# Mutations at the interface of an antibody Fv with nitrile hydratase subunit beta

The binder covers a largely beta-strand surface of nitrile hydratase subunit beta from a Betaproteobacteria bacterium, where aromatic and aliphatic side chains lie among charged ones. All structures and outcomes here are computational predictions, and none has been measured.

Target: MPYNVIVSMRWQPGQILRVRPISRLGHSRTPGFIEGKIGRVVRDWGDFPDPEELARGNQSAPLVGVYLLEFDPSELWPQKGVRHEHRVLVDVFSPNLEPL

Starting Fv: VH: EVQLLESGGGLVQPGGSLRLSCAVSGIDITLHIMNWVRQAPGKGLEWIGIIFGADFTYYATWAKGRFTISRDNSKNTVYLQMNSLRAEDTAVYYCARDNQTGRPPFALDLWGQGTLVTVSS VL: DIQMTQSPSSVSASVGDRVTITCQSSPSVDPKYMSWYQQKPGKAPKLLIYEGNKLQSGVPSRFSGSGSGTDFTLTISSLQPEDFATYYCGGADRYTQELTFGGGTKVEIK

Predicted starting complex, target first:
């Protein structure tokens, strides 16, 4: 039988998403500097057992989607004069992502 | 053009340890799911585990605790650390890439040539 | 864990024959997690079929995959000399994301 069938929607490469402004309760998987920021999906890694649940000893950890997102430096640091030439890539779990 | 080359195999005594390397050229391993798979002589294929993303790792139940997958992204190289080796760990060890067009993963479209590990007294 | 029972363990066949290889899983497997591989002696496996029925690039169209639930099939519609090899199915456990291979089927020249 499948685990929780309310697994998040599959997002497509190129899709623009927002990182939820506040990490999920009890979970600190999202780096603070991307919270609330808008990024582009680069890769859908697939669904995997939630690593925080596994670390808590839950051997029946529900599946979560794992996505690689790309962020524009201007989105991350809009008021700074600092320019990054390279894209910023961060893995984000599906519960911490929302559509615009 | 894309090559996966395993190395580090050899003869090791029971209870010993060995680290295998998978040197990758032609692709950036940080953008792919990389797998280890083994095959005992004359036997079938046995999946060991994966590494991807921010060094997320998942293992076959039998491999947990004895085998550890890691990588060095500056060398574009994946490693398999094997501890407490037993005779039944004698096998050819392959690294392989997951098919990036699949949803979900676990379609292994690129394979190395393998490296032989022999665990014998 | 998924158990993958592959049959037959071997088959003797002639060039031009239709060859059918089956894998039976316990428990059932979503076809999206099913793949098929070919392996020749002394070489690494080569992916033939992914997501149950999708042909990998560069693989001849005489290979096809089908099935759902617990029963999956690889078919070679007209066996060629280069097809004498061992074939493996692979299925992933959607609950644990562990890949399991079948025991293999050796296709030999008659």
């Amino acid at each position: 039988m499948p685990y929780n069938v309310i697994v998040s929607m599959r997002w497509q490469p190129g899709q623009i998403l927002r990182v939820r402004p506040i990490s999920r309760l009890g979970h600190s998987r999202t780096p603070g500097f991307i919270e609330g920021k808008i990024g582009r999906v680069v890769r859908d890694w697939g669904d995997f057992p939630d690593p925080e649940e596994l670390a808590r000893g839950n051997q029946s950890a529900p599946l979560v989607g794992v996505y690689l997102l790309e962020f524009d430096p201007s989105e991350l640091w809009p008021q700074k004069g600092v320019r990054h030439e390279h894209r910023v890539l961060v893995d984000v779990f599906s519960p911490n992502l929302e559509p615009l | 053009e894309v090559q996966l080359l395993e190395s580090g195999g050899g003869l090791v005594q029971p209870g010993g340890s060995l680290r295998l390397s998978c040197a990758v050229s032609g692709i950036d391993i940080t953008l792919h799911i990389m797998n280890w798979v083994r095959q005992a002589p004359g036997k079938g294929l046995e999946w060991i585990g994966i590494i991807f993303g921010a060094d997320f790792t998942y293992y076959a139940t039998w491999a947990k605790g004895r085998f550890t997958i890691s990588r060095d992204n500056s060398k574009n190289t994946v490693y398999l650390q094997m501890n407490s080796l037993r005779a039944e760990d004698t096998a050819v060890y392959y690294c392989a890439r997951d098919n990036q067009t699949g949803r979900p993963p676990f379609a292994l479209d690129l394979w190395g040539q393998g490296t032989l590990v022999t665990v014998s007294s | 864990d998924i158990q993958m029972t592959q049959s037959p363990s071997s088959v003797s066949a002639s060039v031009g024959d239709r060859v059918t290889i089956t894998c039976q899983s316990s428990p059932s497997v979503d076809p999206k997690y099913m793949s098929w591989y070919q392996q020749k002696p002394g070489k690494a496996p080569k992916l033939l079929i992914y997501e149950g029925n999708k042909l990998q690039s560069g693989v001849p169209s005489r290979f096809s995959g089908s099935g759902s639930g617990t029963d999956f099939t690889l078919t070679i519609s007209s066996l060629q000399p280069e097809d004498f090899a061992t074939y493996y199915c692979g299925g992933a456990d959607r609950y644990t994301q562990e890949l399991t291979f079948g025991g293999g089927t050796k296709v030999e020249i008659k």

Numbering is sequential along each chain and follows no antibody scheme. Initially, heavy Phe52, Phe56 and Tyr58 in CDR-H2 cover a patch that includes target Trp45, Phe48, Pro49, Val66 and Phe93. Binder backbone groups hydrogen-bond to target Arg43 and Asp91.

## Heavy phenylalanine 56 to arginine and proline 105 to leucine

These mutations leave the modelled interface about level, and the starting Fv remains the working design. Heavy Phe56 lies against target Val66, Asp91 and Phe93; arginine keeps the last contact and forms a salt bridge with the aspartate. In CDR-H3, heavy Leu105 loses proline's contact with target Phe48. The binder shifts, trading other contacts, so gains and losses may cancel.

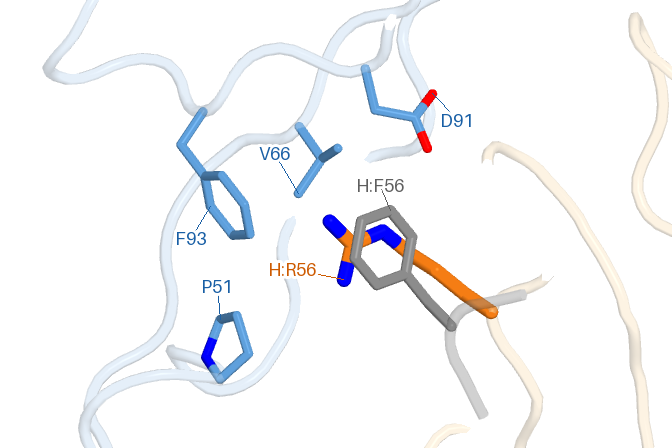
Heavy phenylalanine 56 (gray) to arginine (orange), with target Pro51, Val66, Asp91 and Phe93 in blue. These views use one predicted model apiece and draw its polar contacts as dashes; the description keeps to bonds found in a majority of the models.

## Heavy phenylalanine 56 to tyrosine and light tyrosine 95 to phenylalanine

This pair is expected to reduce affinity and is dropped. Heavy Tyr56 leaves target Val66 and Asp91 and hydrogen-bonds to the backbone of target Pro49. Heavy Tyr58 loses its own bond there, suggesting competition between the tyrosines. Light residue 95 in CDR-L3 only grazes the target in either form, though its effect is not isolated.

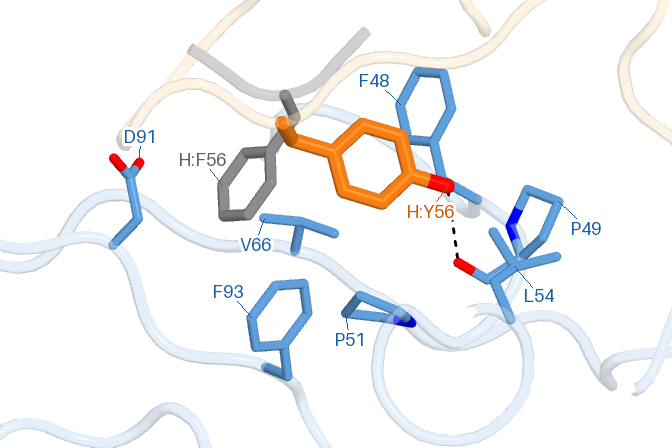
Heavy phenylalanine 56 to tyrosine, with target Pro49, Pro51, Val66, Asp91 and Phe93.

## Heavy tyrosine 58 to valine

The modelled interface deteriorates, so tyrosine stays. Its ring rests on target Phe48, Pro49 and Leu54, whereas valine scarcely reaches the phenylalanine and cannot supply the hydrogen bond. The binder shifts, and new light chain contacts apparently fail to compensate for lost CDR-H2 packing.

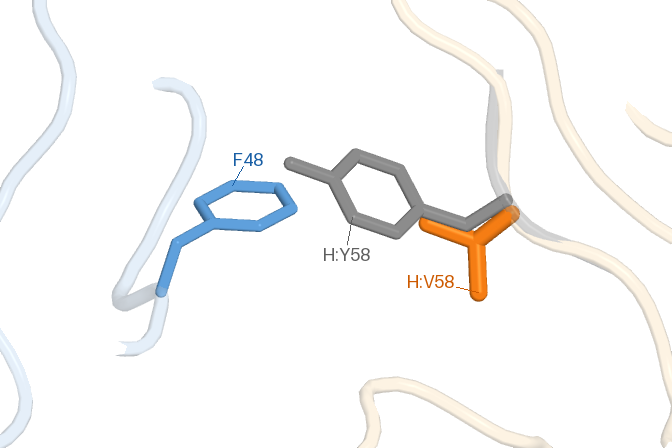
Heavy tyrosine 58 to valine beside target Phe48, with the earlier binder superimposed on the new pose.

## Heavy tyrosine 58 to arginine

Arginine is expected to reduce affinity sharply and is rejected. It keeps only the contact with target Phe48, and heavy Ile50, Phe52 and Pro105 lose contacts as the binder moves. A charged group probably suits this nonpolar patch poorly, even on a long side chain.

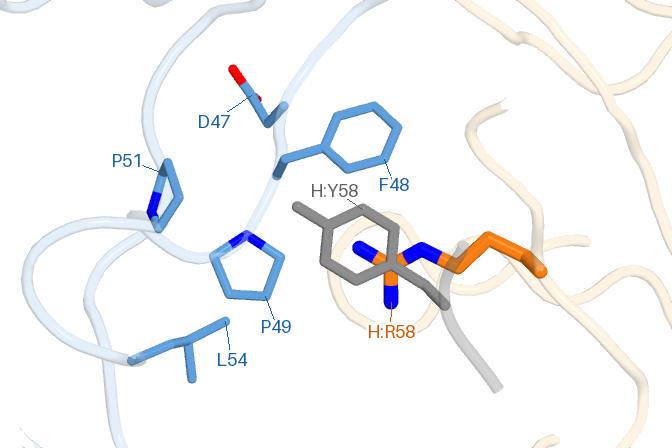
Heavy tyrosine 58 to arginine, with target Phe48, Pro49 and Leu54.

## Heavy leucine 31 to valine

With this CDR-H1 mutation the modelled interface deteriorates, and leucine is retained. Both residues hydrogen-bond through their backbone to target Arg43, so the contacts do not explain the difference.

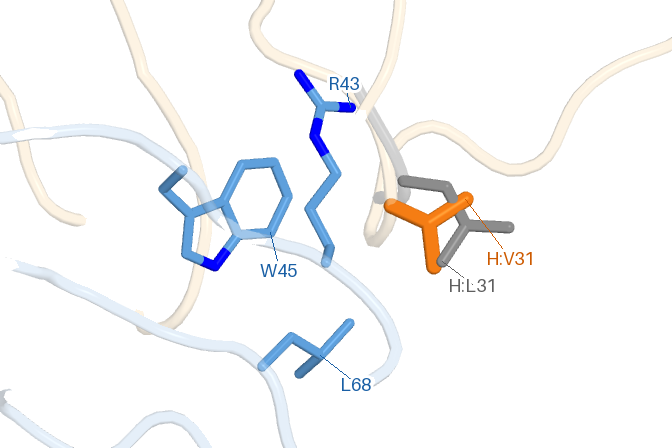
Heavy leucine 31 to valine, with target Arg43, Trp45 and Leu68.

## Heavy tyrosine 58 to methionine and light arginine 94 to serine

Predicted affinity holds roughly steady, and neither mutation is adopted. Methionine lacks tyrosine's hydrogen bond but still covers target Phe48, Pro49 and Leu54, adding Gln59. Light residue 94 brushes target Leu63 before and after. Nonpolar coverage therefore seems more important than the hydroxyl at heavy position 58.

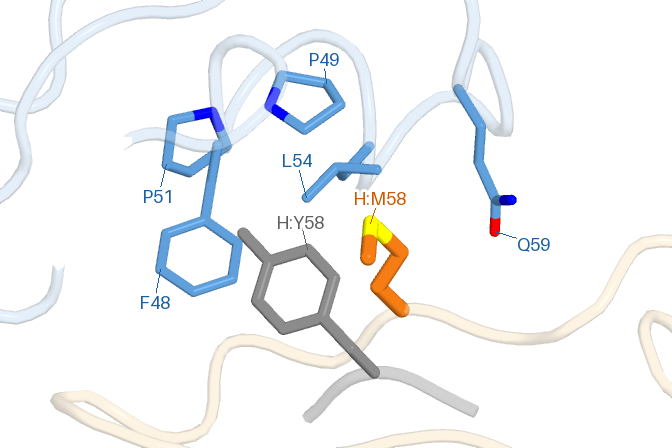
Heavy tyrosine 58 to methionine, with target Phe48, Pro49, Leu54 and Gln59.

## Heavy alanine 54 to leucine and arginine 103 to histidine

The modelled interface deteriorates in this round, and the working design stands. Heavy Leu54 keeps the backbone bond to target Asp91 and adds nonpolar bulk against that charged residue. In CDR-H3, heavy His103 gives up arginine's packing and salt bridge with target Asp44. Either change could be responsible.

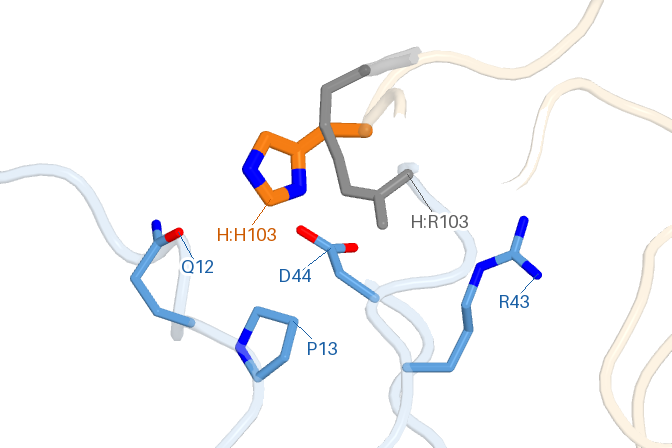
Heavy arginine 103 to histidine, with target Arg43 and Asp44.

## Heavy histidine 32 to tyrosine and phenylalanine 52 to leucine

Together these mutations are expected to enhance affinity, and both enter the working design. Heavy Leu52 retains phenylalanine's contacts with target Trp45 and Val66 while exchanging Phe48 for Asp91. Heavy residue 32 touches the target only faintly in either form.

Nearby, heavy Thr30, Leu31 and Ala54 gain packing against target Leu89, Arg43 and Val90, respectively, although heavy Tyr58 loses its hydrogen bond and heavy Pro105 its packing. The smaller leucine may let the loops settle closer, but neither mutation can be credited alone.

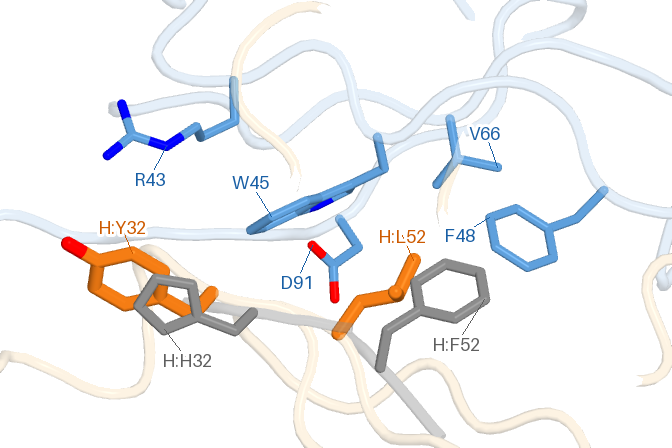
Heavy phenylalanine 52 to leucine and histidine 32 to tyrosine, with target Arg43, Trp45, Phe48, Val66 and Asp91.

## Heavy glutamine 100 to serine

The modelled interface fares about the same, and glutamine stays. This CDR-H3 residue lies against target Trp45 and hydrogen-bonds to the backbone of target Asp44, while serine only skims the tryptophan. Those contacts appear to contribute little.

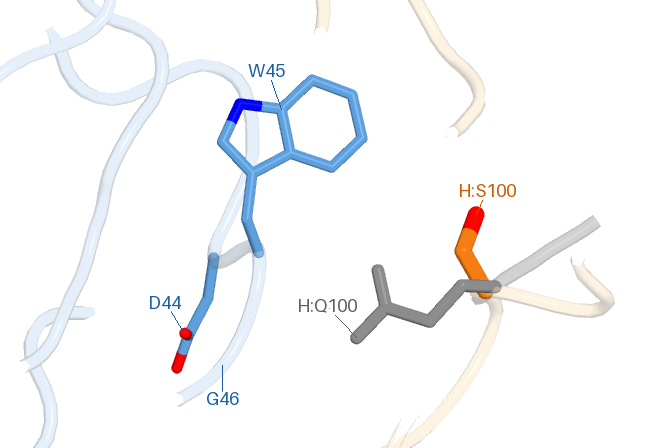
Heavy glutamine 100 to serine, with target Asp44, Trp45 and Gly46.

## Heavy leucine 31 to valine and leucine 52 to isoleucine

The modelled interface deteriorates severely, and both leucines remain. Heavy Val31 keeps the backbone bond to target Arg43 but loses the packing. Heavy Ile52 trades target Val66 and Asp91 for Phe48, and neighbouring contacts along target Leu89 to Asp91 disappear. Branching close to the backbone may hinder the fit of both loops, though only the valine has been tested alone.

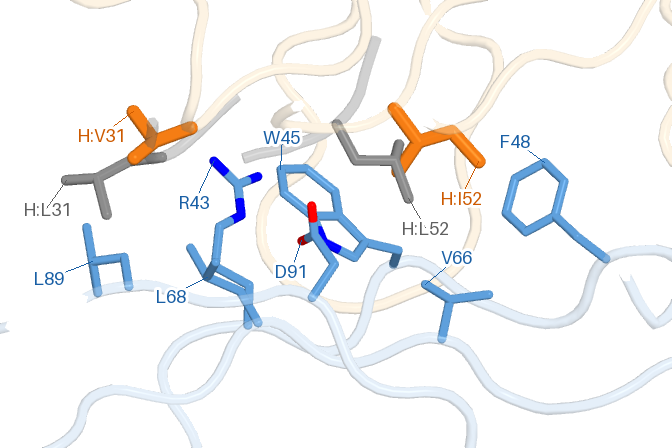
Heavy leucine 52 to isoleucine and leucine 31 to valine, with target Arg43, Trp45, Phe48, Val66 and Asp91.

## Heavy alanine 54 to glycine

The modelled interface improves, and glycine joins the working design. It gives up alanine's packing against target Val90 but preserves the backbone bond to target Asp91. Heavy Asp55 no longer holds its negative charge close to that aspartate, so a more flexible loop may be relieving repulsion.

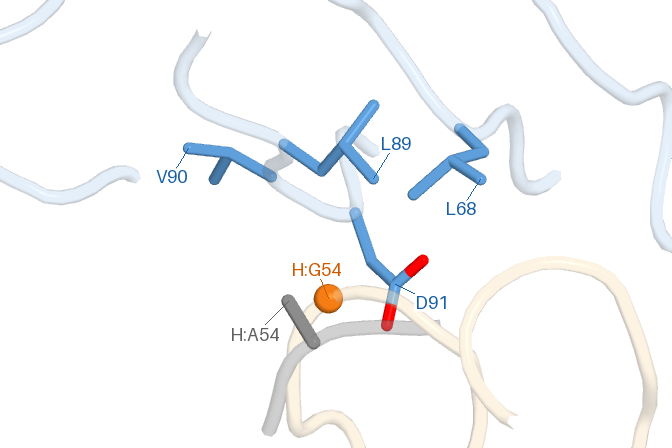
Heavy alanine 54 to glycine, with target Leu89, Val90 and Asp91.

## Light glutamine 97 to arginine

Little change in affinity is expected, and the mutation is set aside. Arginine loses target Pro49 but, like glutamine, bonds to the backbone of target Asp47 and contacts Phe48 and Leu63. Either long polar side chain seems adequate.

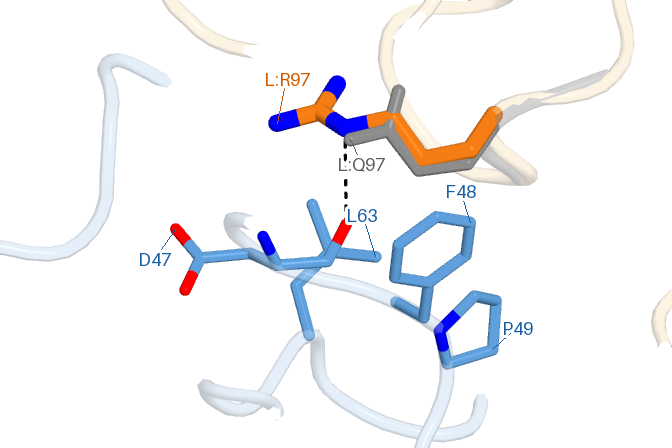
Light glutamine 97 to arginine, with target Asp47, Phe48, Pro49 and Leu63.

## Light tyrosine 95 to methionine

This round makes no clear difference to the modelled interface, so tyrosine remains. Both side chains merely graze target Pro49 and Leu63, consistent with a peripheral position.

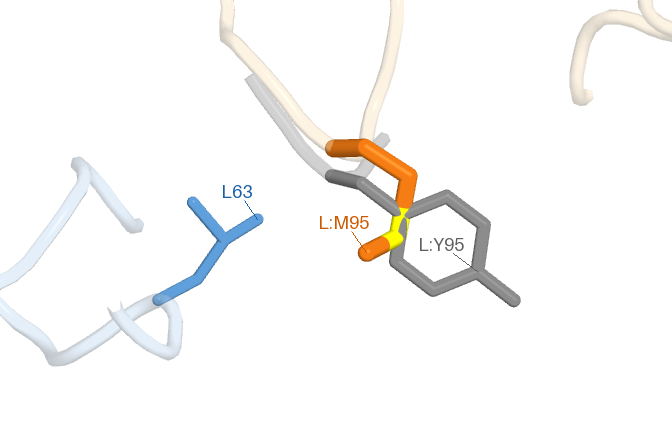
Light tyrosine 95 to methionine, with target Leu63.

## Heavy glycine 102 to proline

Predicted affinity is essentially unchanged, and proline is not carried forward. It rests against target Asp44 where glycine has no stable contact, but this extra CDR-H3 packing brings no evident benefit.

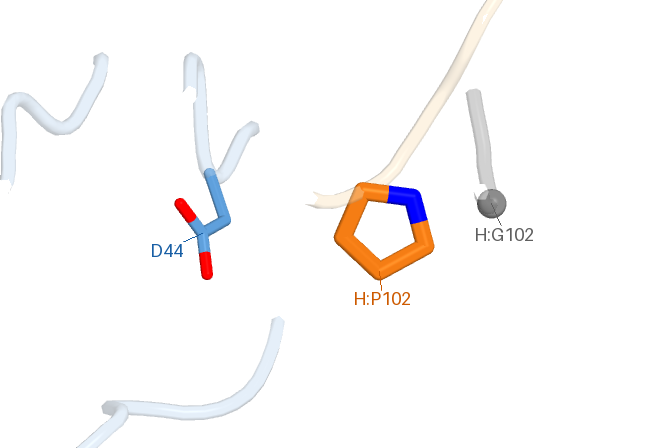
Heavy glycine 102 to proline, with target Asp44.

## Heavy leucine 52 to tryptophan and tyrosine 58 to methionine

This combination is expected to reduce affinity greatly and is discarded. Heavy Trp52 exchanges target Asp91 for Phe48, heavy Met58 loses target Pro49, and light Gln97 loses its hydrogen bond. Methionine is tolerated in an earlier pairing, which casts suspicion on tryptophan's bulk, although the surrounding residues now differ.

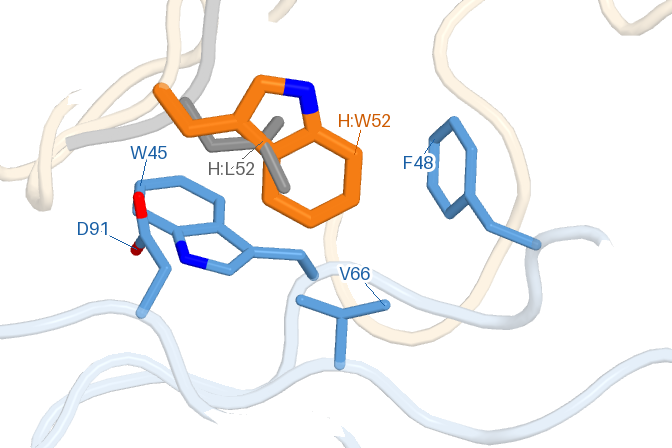
Heavy leucine 52 to tryptophan, with target Trp45, Phe48, Val66 and Asp91.

## Heavy isoleucine 33 to tryptophan and glutamine 100 to methionine

Here the modelled interface deteriorates markedly, and neither mutation is kept. Heavy Trp33 retains isoleucine's contact with target Trp45 and adds Phe48, while heavy Met100 loses glutamine's contact with target Trp45. Heavy Leu52 moves from target Val66 to Phe48. The large ring may displace its neighbour, but the two mutations are not separated.

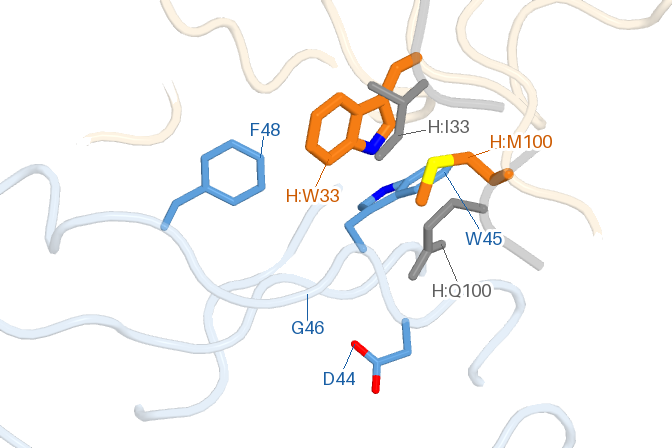
Heavy isoleucine 33 to tryptophan and glutamine 100 to methionine, with target Asp44, Trp45 and Phe48.

## The final design and what the predictions favor

The best design carries heavy histidine 32 to tyrosine, phenylalanine 52 to leucine and alanine 54 to glycine. Its interface is confidently predicted, and the mutations together are expected to enhance affinity greatly over the start.

Final Fv: VH: EVQLLESGGGLVQPGGSLRLSCAVSGIDITLYIMNWVRQAPGKGLEWIGIILGGDFTYYATWAKGRFTISRDNSKNTVYLQMNSLRAEDTAVYYCARDNQTGRPPFALDLWGQGTLVTVSS VL: DIQMTQSPSSVSASVGDRVTITCQSSPSVDPKYMSWYQQKPGKAPKLLIYEGNKLQSGVPSRFSGSGSGTDFTLTISSLQPEDFATYYCGGADRYTQELTFGGGTKVEIK

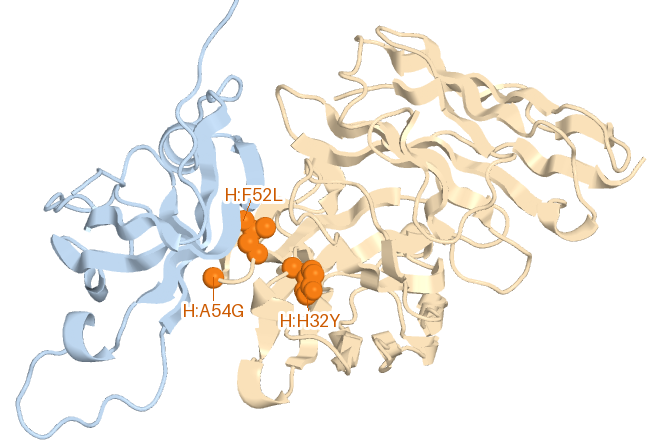
The final complex, with the target pale blue, the binder pale orange and the side chains that differ from the start as orange spheres.

The predictions favor an interface led by CDR-H2. Heavy position 52 does best as leucine, alongside heavy Tyr32, spanning target Trp45, Val66 and Asp91. Glycine is preferred at heavy 54, where the backbone of heavy 54 to 56 hydrogen-bonds to target Asp91. Phenylalanine suits heavy 56, and heavy 58 calls for a large, uncharged side chain covering target Phe48 and Pro49. Support comes from heavy Leu31 against target Arg43, heavy Ile33 against target Trp45, and a long hydrogen-bond donor at light 97 for the backbone of target Asp47.

The predictions disfavor valine at heavy 31 and valine or arginine at heavy 58. On the less certain evidence of paired mutations, they also disfavor tryptophan at heavy 33 or 52, isoleucine at 52, leucine at 54, tyrosine at 56 and histidine at 103. Close-fitting loops appear to serve this surface better than added bulk.